The target is a putative oxidoreductase from Pseudomonadota.

Target sequence: MSDYQMFEVQVSQVEPLTEQVKRFTLVATDGKPLPAFTGGSHVIVQMSDGDNQYSNAYSLLSSPHDTSCYQIAVRLEENSRGGSRFLHQQVKVGDRLNDFNA

Starting binder sequence: SPLNLFLVDWYEDPAAQSSLTADERRRIARLAKKNQGYSADEYVVVGIENVMQRGRRMKMFLVRTKDGRHRFAVFLPQ

In silico complex, binder last:
């Protein structure tokens, strides 16, 4: 049986590292621990801009023993073709007080 | 906004590309062009996994561009 399960996250932090690279911190929307991972693990990030669906793979940067969040580094180049551009341009950490239901 | 994730240990199976059916090759090529902007001569399918997404059986194809700069997935219903 495959262990590949879809799970839902939200972006809890966006940190510019360079002019072209941002680090995204991802946390489970249901508050549960994220799946543990090993060195070389990637996440497939599914995204939609309405007309197009992107499913990009990014290497995980955080400690494999820390299940509270994932971190990915996403590089935007001038010739980037969608998903990385979507993350850089459309995805933001919103007002955190307005993003939570008590 | 919520994002959907699959956690994978990235691997490359040299037999994956040659194992594709003709229908799978056509459907992957259409989606890779539409959604990622890559023509079929620009990528290699390197993995195939069976996954469940919202109660639906799907195949997840792991794809790497030939220049090695980008990795992505294509999902087809089974």
């Amino acid at each position: 049986m495959s262990d590949y399960q879809m799970f839902e996250v939200q972006v809890s932090q966006v940190e510019p590292l360079t002019e072209q690279v941002k680090r995204f911190t991802l946390v489970a929307t249901d508050g549960k621990p994220l799946p543990a991972f090993t060195g070389g693990s990637h996440v497939i990030v599914q995204m939609s801009d309405g007309d197009n669906q992107y499913s990009n793979a990014y290497s995980l940067l955080s400690s494999p023993h820390d299940t509270s969040c994932y971190q990915i580094a996403v590089r935007l180049e001038e010739n980037s073709r969608g998903g990385s551009r979507f993350l850089h341009q459309q995805v933001k950490v919103g007002d955190r007080l307005n993003d939570f239901n008590a | 906004s919520p994002l959907n994730l699959f956690l994978v240990d990235w691997y490359e199976d040299p037999a994956a590309q040659s194992s594709l059916t003709a229908d799978e090759r056509r459907r992957i090529a259409r989606l890779a062009k539409k959604n990622q902007g890559y023509s079929a001569d620009e990528y290699v399918v390197v993995g195939i996994e069976n996954v469940m997404q919202r109660g639906r059986r799907m195949k997840m194809f792991l794809v790497r561009t030939k220049d090695g700069r980008h990795r992505f997935a294509v999902f087809l219903p089974q």

All structures and outcomes here came from computer predictions, and none was measured in an experiment.

The first variant put asparagine in place of the binder's Arg71, and predicted affinity was essentially unchanged. The arginine had rested against the target's His42 and hydrogen-bonded to it. Asparagine gave up both interactions but kept the backbone hydrogen bond to target Ala57, suggesting that the long side chain was dispensable. Arg71 stayed.

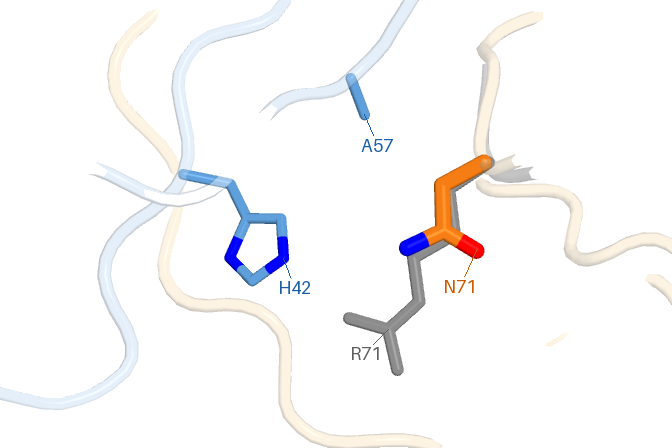
Asparagine in place of Arg71 near His42 and Ala57, with the old side chain gray, the new one orange and target residues blue. Dashes in these pictures mark polar contacts in a single prediction; some don't hold up in repeat predictions, and the text doesn't count them.

With serine in place of Phe6 and alanine in place of Gly37, the modelled interaction got weaker. Phe6, in the binder's first strand, had covered the target's Tyr4, Gln5, Met6, Ile44 and Gln46, whereas serine reached only Ile44. Ala37 kept its loop's backbone hydrogen bond to target Arg81 and added some packing there. Losing the broad aromatic surface was the likelier cause, though the substitutions were not tested separately, and both were dropped.

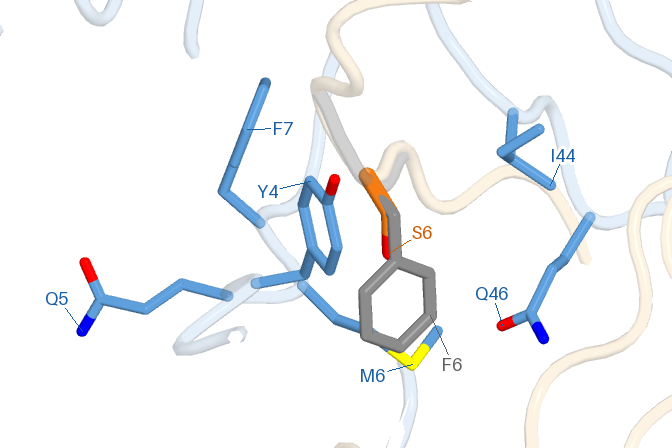
Serine in place of Phe6, with target Tyr4, Gln5, Met6, Ile44 and Gln46.

Valine in place of Leu7, in the same strand, scored below the running best. Leucine had nestled against the target's Phe7, Pro35 and Phe37, while valine contacted Tyr70 instead. The shorter side chain probably could not reach across this hydrophobic patch, and leucine was retained.

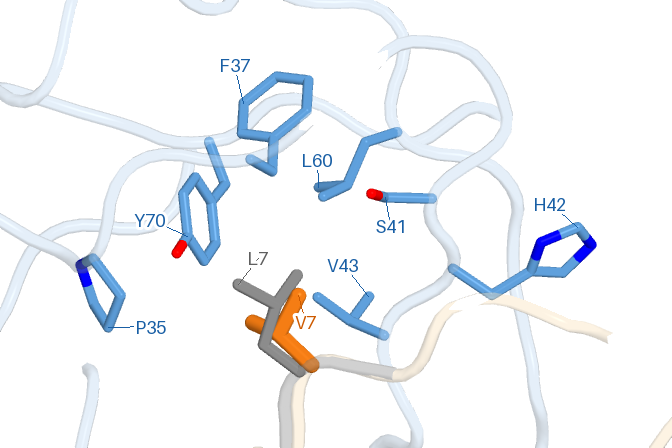
Valine in place of Leu7, with target Pro35, Phe37 and Tyr70.

Next came lysine in place of Glu49 and leucine in place of Phe75, and predicted affinity rose. Lys49, in the second strand, lay against target Tyr4 as glutamate had. In the fourth strand, Leu75 only grazed the target's Gln46 and Ser55 and no longer reached Ile44, which the binder's Met60 now contacted. The charge reversal or the repacking could have helped, but the contacts did not settle which. This variant became the running best.

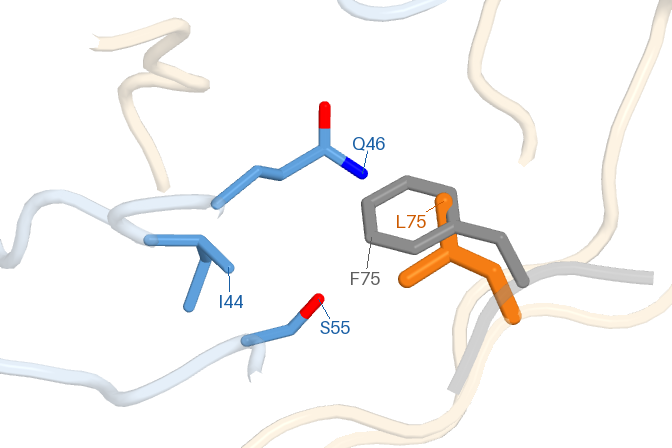
Leucine in place of Phe75, with target Ile44, Gln46 and Ser55.

Methionine in place of Asn35, together with asparagine in place of Phe72, made no real difference to the calculation. On the binder's second helix, Met35 traded a hydrogen bond to the backbone of target Gln53 for packing along Gln53, Tyr54 and Ser55. Asn72 formed hydrogen bonds to the target's Ser55 backbone and Asn56, which phenylalanine had only brushed. The added contacts brought no net benefit, and neither substitution was kept.

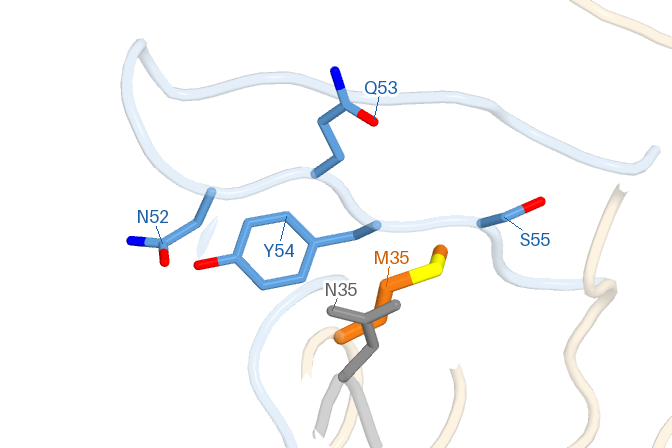
Methionine in place of Asn35, with target Gln53, Tyr54 and Ser55.

The calculation disfavored arginine in place of Lys34 combined with isoleucine in place of Val51. Both side chains at helix position 34 made only glancing contact with the target's Asp51 and Asn52, and both at strand position 51 leaned on target Tyr4. The contacts did not explain the decline, and the pair was discarded.

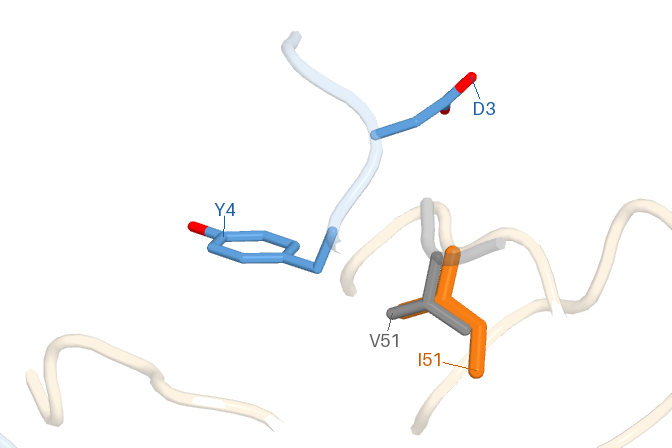
Isoleucine in place of Val51, with target Asp3 and Tyr4.

A variant with methionine in place of Leu5 and valine in place of Arg54 scored level with the running best. Met5 met the same hydrophobic target residues as leucine: Phe7, Val9, Val43, Val45 and Tyr70. Val54, in a loop, sat more closely against target Met6, while the binder's Pro2 lost contact with target Glu8. The pocket seemed to accommodate a flexible side chain of similar size, but nothing was carried forward.

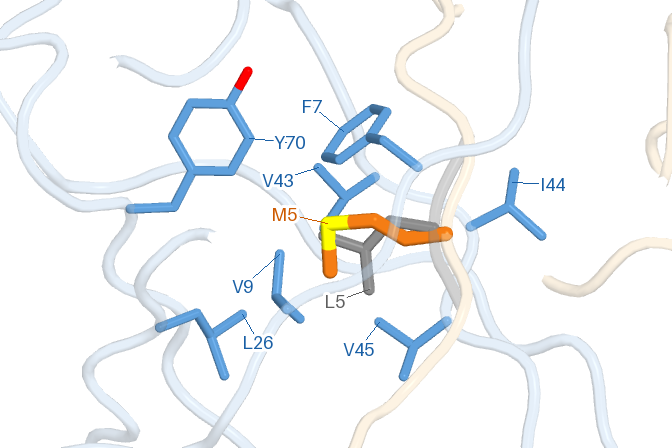
Methionine in place of Leu5, with target Phe7, Val9, Val43, Val45 and Tyr70.

Predicted affinity fell sharply with tryptophan in place of Leu5 and histidine in place of Ala73. The binder could no longer be placed reliably, so its new contacts were uncertain. Leu5 had occupied the hydrophobic pocket, and Ala73 had sat against target Ile44 while pairing with the Ser55 backbone. A bulky ring at either site could plausibly have pushed the paired strands apart. Both were rejected.

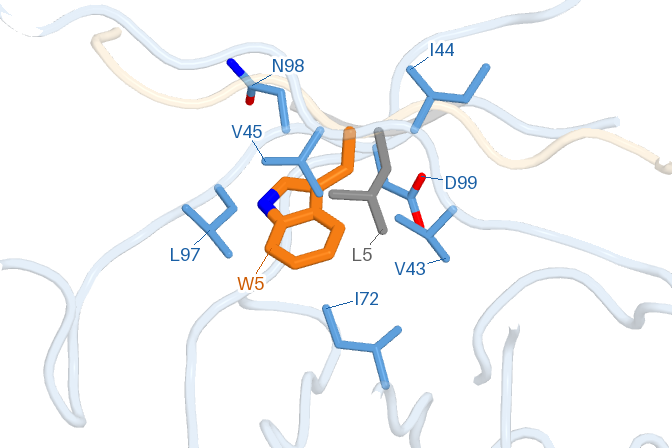
Tryptophan in place of Leu5, with target Val43, Ile44 and Val45.

Methionine in place of Leu3 and phenylalanine in place of Trp10 together weakened the modelled interaction. Met3 extended beyond target Val45 to Val9, Met47 and Leu87. Phe10 still lay against the target's His42 and Ala57 but lacked the backbone hydrogen bond to Gly40. The binder's Asp9 and Arg71 also lost their hydrogen bonds to target Ser41 and His42, respectively. Loosening around position 10 may have outweighed the extra packing, although neither substitution was isolated. The running best stood.

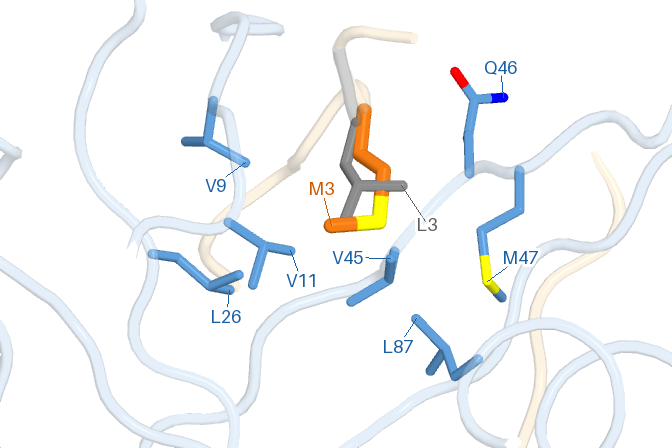
Methionine in place of Leu3, with target Val9, Val45, Met47 and Leu87.

Valine in place of Leu5, on its own, was favored by the calculation. It preserved the backbone hydrogen bond to target Phe7 and the packing with Phe7, Val9, Val43 and Val45, giving up only Tyr70. The binder's Gln53 also gained contact with target Met6. Valine's branched shape suits β-strands, and its compactness may have let this strand sit more comfortably than leucine or methionine did. It joined the running best.

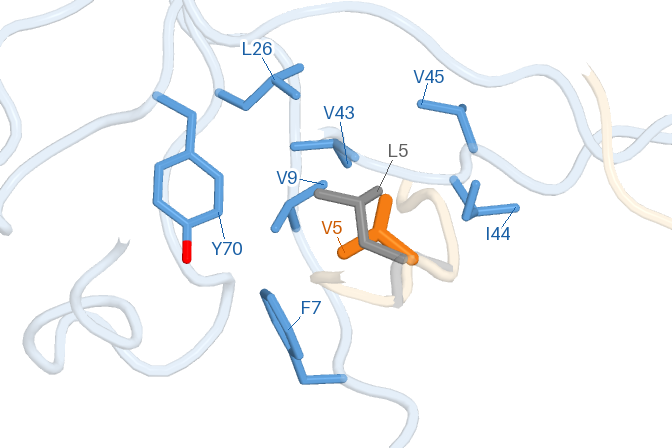
Valine in place of Leu5, with target Phe7, Val9, Val43, Val45 and Tyr70.

Glutamine in place of Met52 and histidine in place of Leu75 left predicted affinity about where it was. Gln52 kept the second strand's backbone pairing with the target's Tyr4 and Met6 and added a hydrogen bond to Asp3. His75 hydrogen-bonded to target Ser55, while the binder's Ala73 lost contact with Ile44. The new bonds may simply have replaced bonds to water, and neither substitution was adopted.

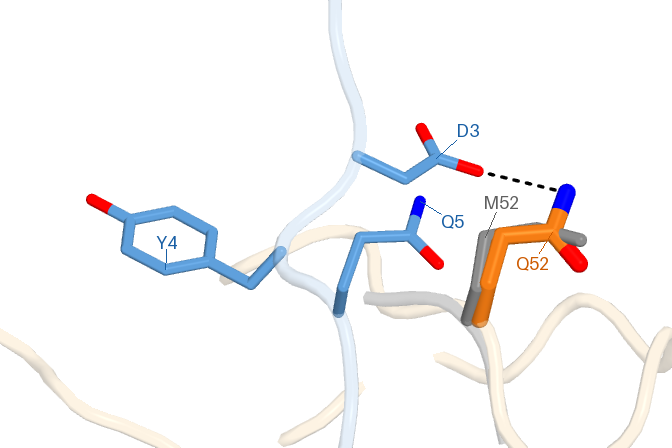
Glutamine in place of Met52, with target Asp3, Tyr4 and Gln5.

The modelled interaction was similarly unmoved by histidine in place of Tyr11. The tyrosine, in a binder loop, had only skimmed the target's Thr38 and Gly39, and histidine made no consistent contact. The position appeared peripheral, and the running best was unchanged.

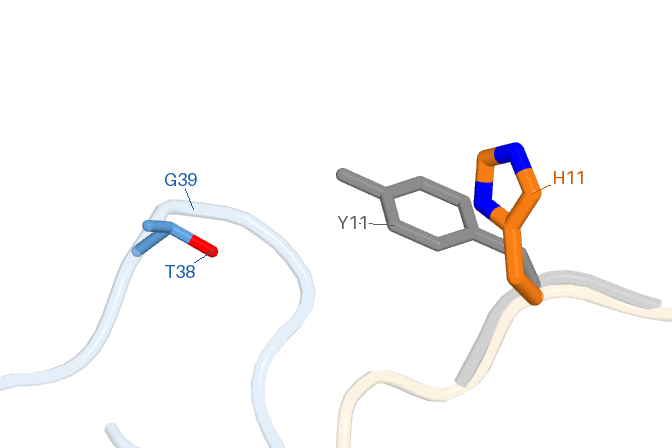
Histidine in place of Tyr11, with target Thr38 and Gly39.

Arginine in place of Asn4, paired with valine in place of Tyr38, scored about the same as the running best. Arg4 reproduced asparagine's packing against target Met6 and its backbone hydrogen bond to Gln46, an interaction open to most side chains. Loop residue 38 went from no stable contact to a faint one with target Arg81, and the binder's Arg54 slipped off Met6. Neither substitution was retained.

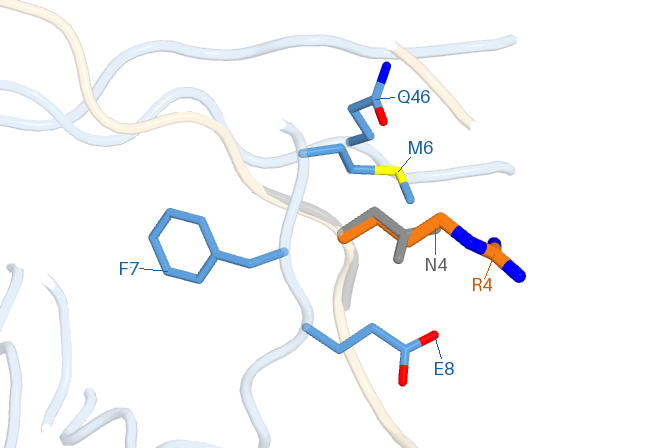
Arginine in place of Asn4, with target Met6 and Gln46.

With alanine in place of Asn35 and leucine in place of Asn50, predicted affinity again held steady. Ala35 lost the hydrogen bond to the target's Gln53 backbone, which, as with methionine earlier, seemed expendable. Leu50 maintained the backbone pairing with target Tyr4. Both asparagines stayed.

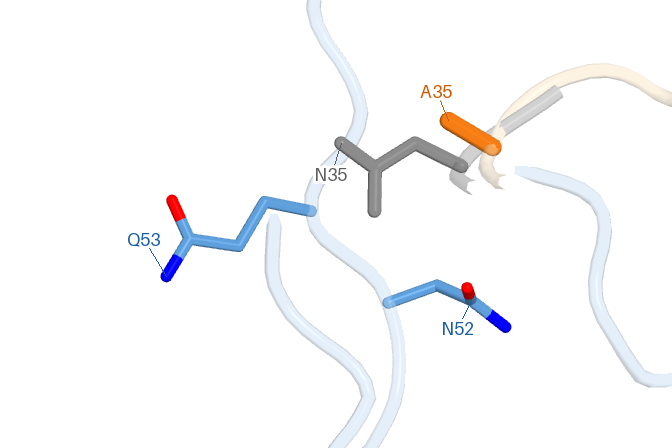
Alanine in place of Asn35, with target Asn52 and Gln53.

Proline in place of Asp9, combined with histidine in place of Tyr11, made the modelled interaction stronger. Asp9, at the end of the first strand, had by then been only loosely touching the target's Thr38, Gly40 and Ser41. Proline settled against target Tyr4, while His11 just brushed Gly39. Since histidine alone had been neutral, proline probably drove the gain, perhaps by stiffening the backbone and offering a nonpolar ring to the tyrosine. Both entered the running best.

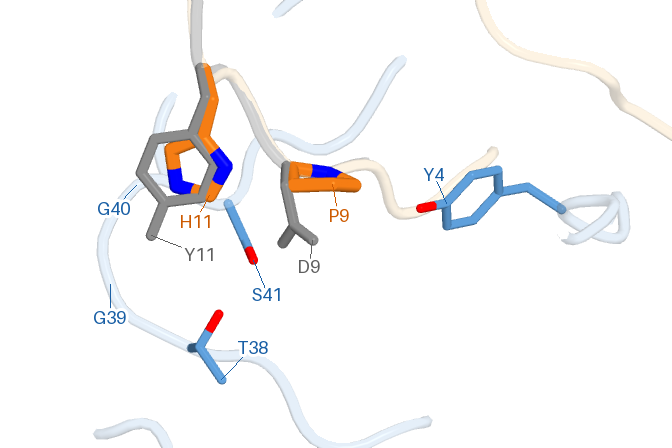
Proline in place of Asp9 and histidine in place of Tyr11, with target Tyr4, Thr38, Gly39, Gly40 and Ser41.

The calculation was indifferent to serine in place of Phe72. Both residues made only marginal contact with the target's Ser55, Asn56 and Ala57, and the binder's Asn35 lost its hydrogen bond to Gln53. The ring apparently contributed little to the interface, consistent with the earlier asparagine variant. Phe72 remained.

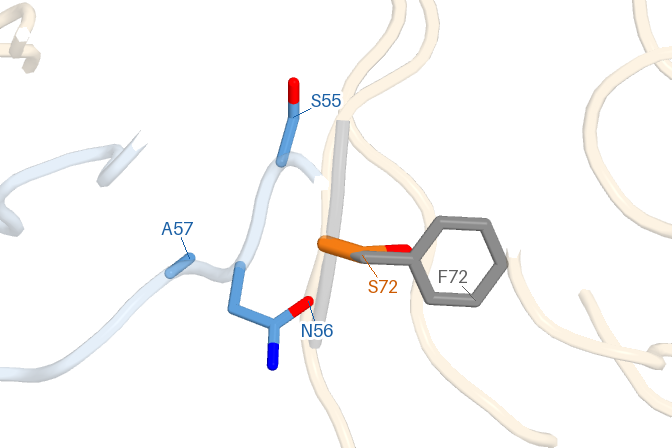
Serine in place of Phe72, with target Ser55, Asn56 and Ala57.

Histidine in place of Leu3 with tryptophan in place of Leu7 scored far below the running best. His3 abandoned the backbone hydrogen bond to target Val9 and paired with Leu97 and Asn98 instead. Trp7 kept target Phe37 and reached Tyr4, Ser41 and Tyr70, but lost Phe7 and Pro35. The binder's Val5 also came away from Phe7 and Val45, and its Val8 from Tyr4. Either substitution, or both, seemed to have displaced the first strand, and neither was kept.

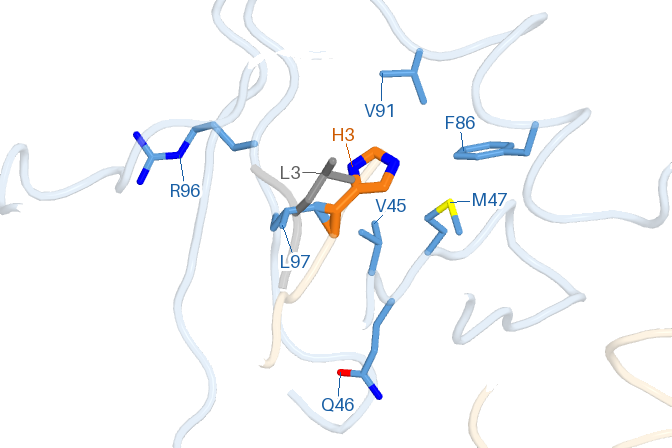
Histidine in place of Leu3, with target Val45, Gln46, Met47, Phe86 and Leu97.

The best design overall therefore carried Val5, Pro9, His11, Lys49 and Leu75. It had a confidently modelled interface and scored far above the starting binder.

Final binder sequence: SPLNVFLVPWHEDPAAQSSLTADERRRIARLAKKNQGYSADEYVVVGIKNVMQRGRRMKMFLVRTKDGRHRFAVLLPQ

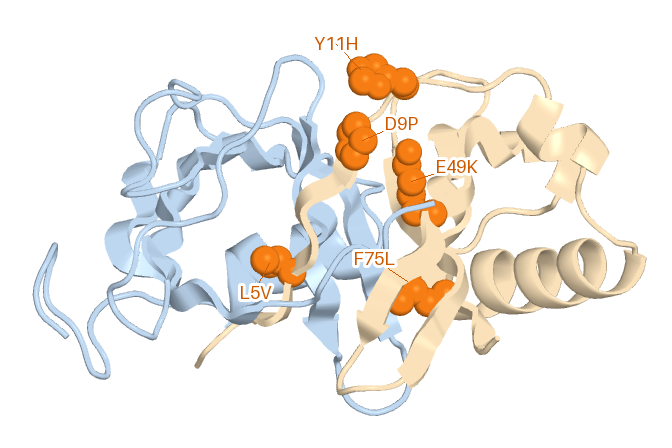
The final complex, with the target pale blue, the binder pale orange and side chains that differ from the start as orange spheres.

For this target, the predictions favor a binder whose first strand pairs with the target's backbone at Phe7, Val9, His42, Ile44 and Gln46, supported by further pairing along Tyr4 to Met6 and Ser55 to Ala57. On that first strand, they prefer a compact valine at position 5, leucine at 7 to reach target Phe7, Pro35 and Phe37, and probably an aromatic ring at 6 over Ile44 and proline at 9 against Tyr4. Lys49 and Leu75 were favored as a pair, while Leu3, Trp10 and a small residue at 73 are the cautious choices, since their replacements appeared only in disfavored pairs.

Binder positions 4, 11, 35, 38, 50, 52, 54, 71 and 72 looked tolerant, and extra hydrogen bonds at the edges brought no predicted gain. The calculations argue against shortening Leu7 and, judging from paired substitutions, against trimming Phe6 or forcing large rings into positions 3, 5, 7 and 73.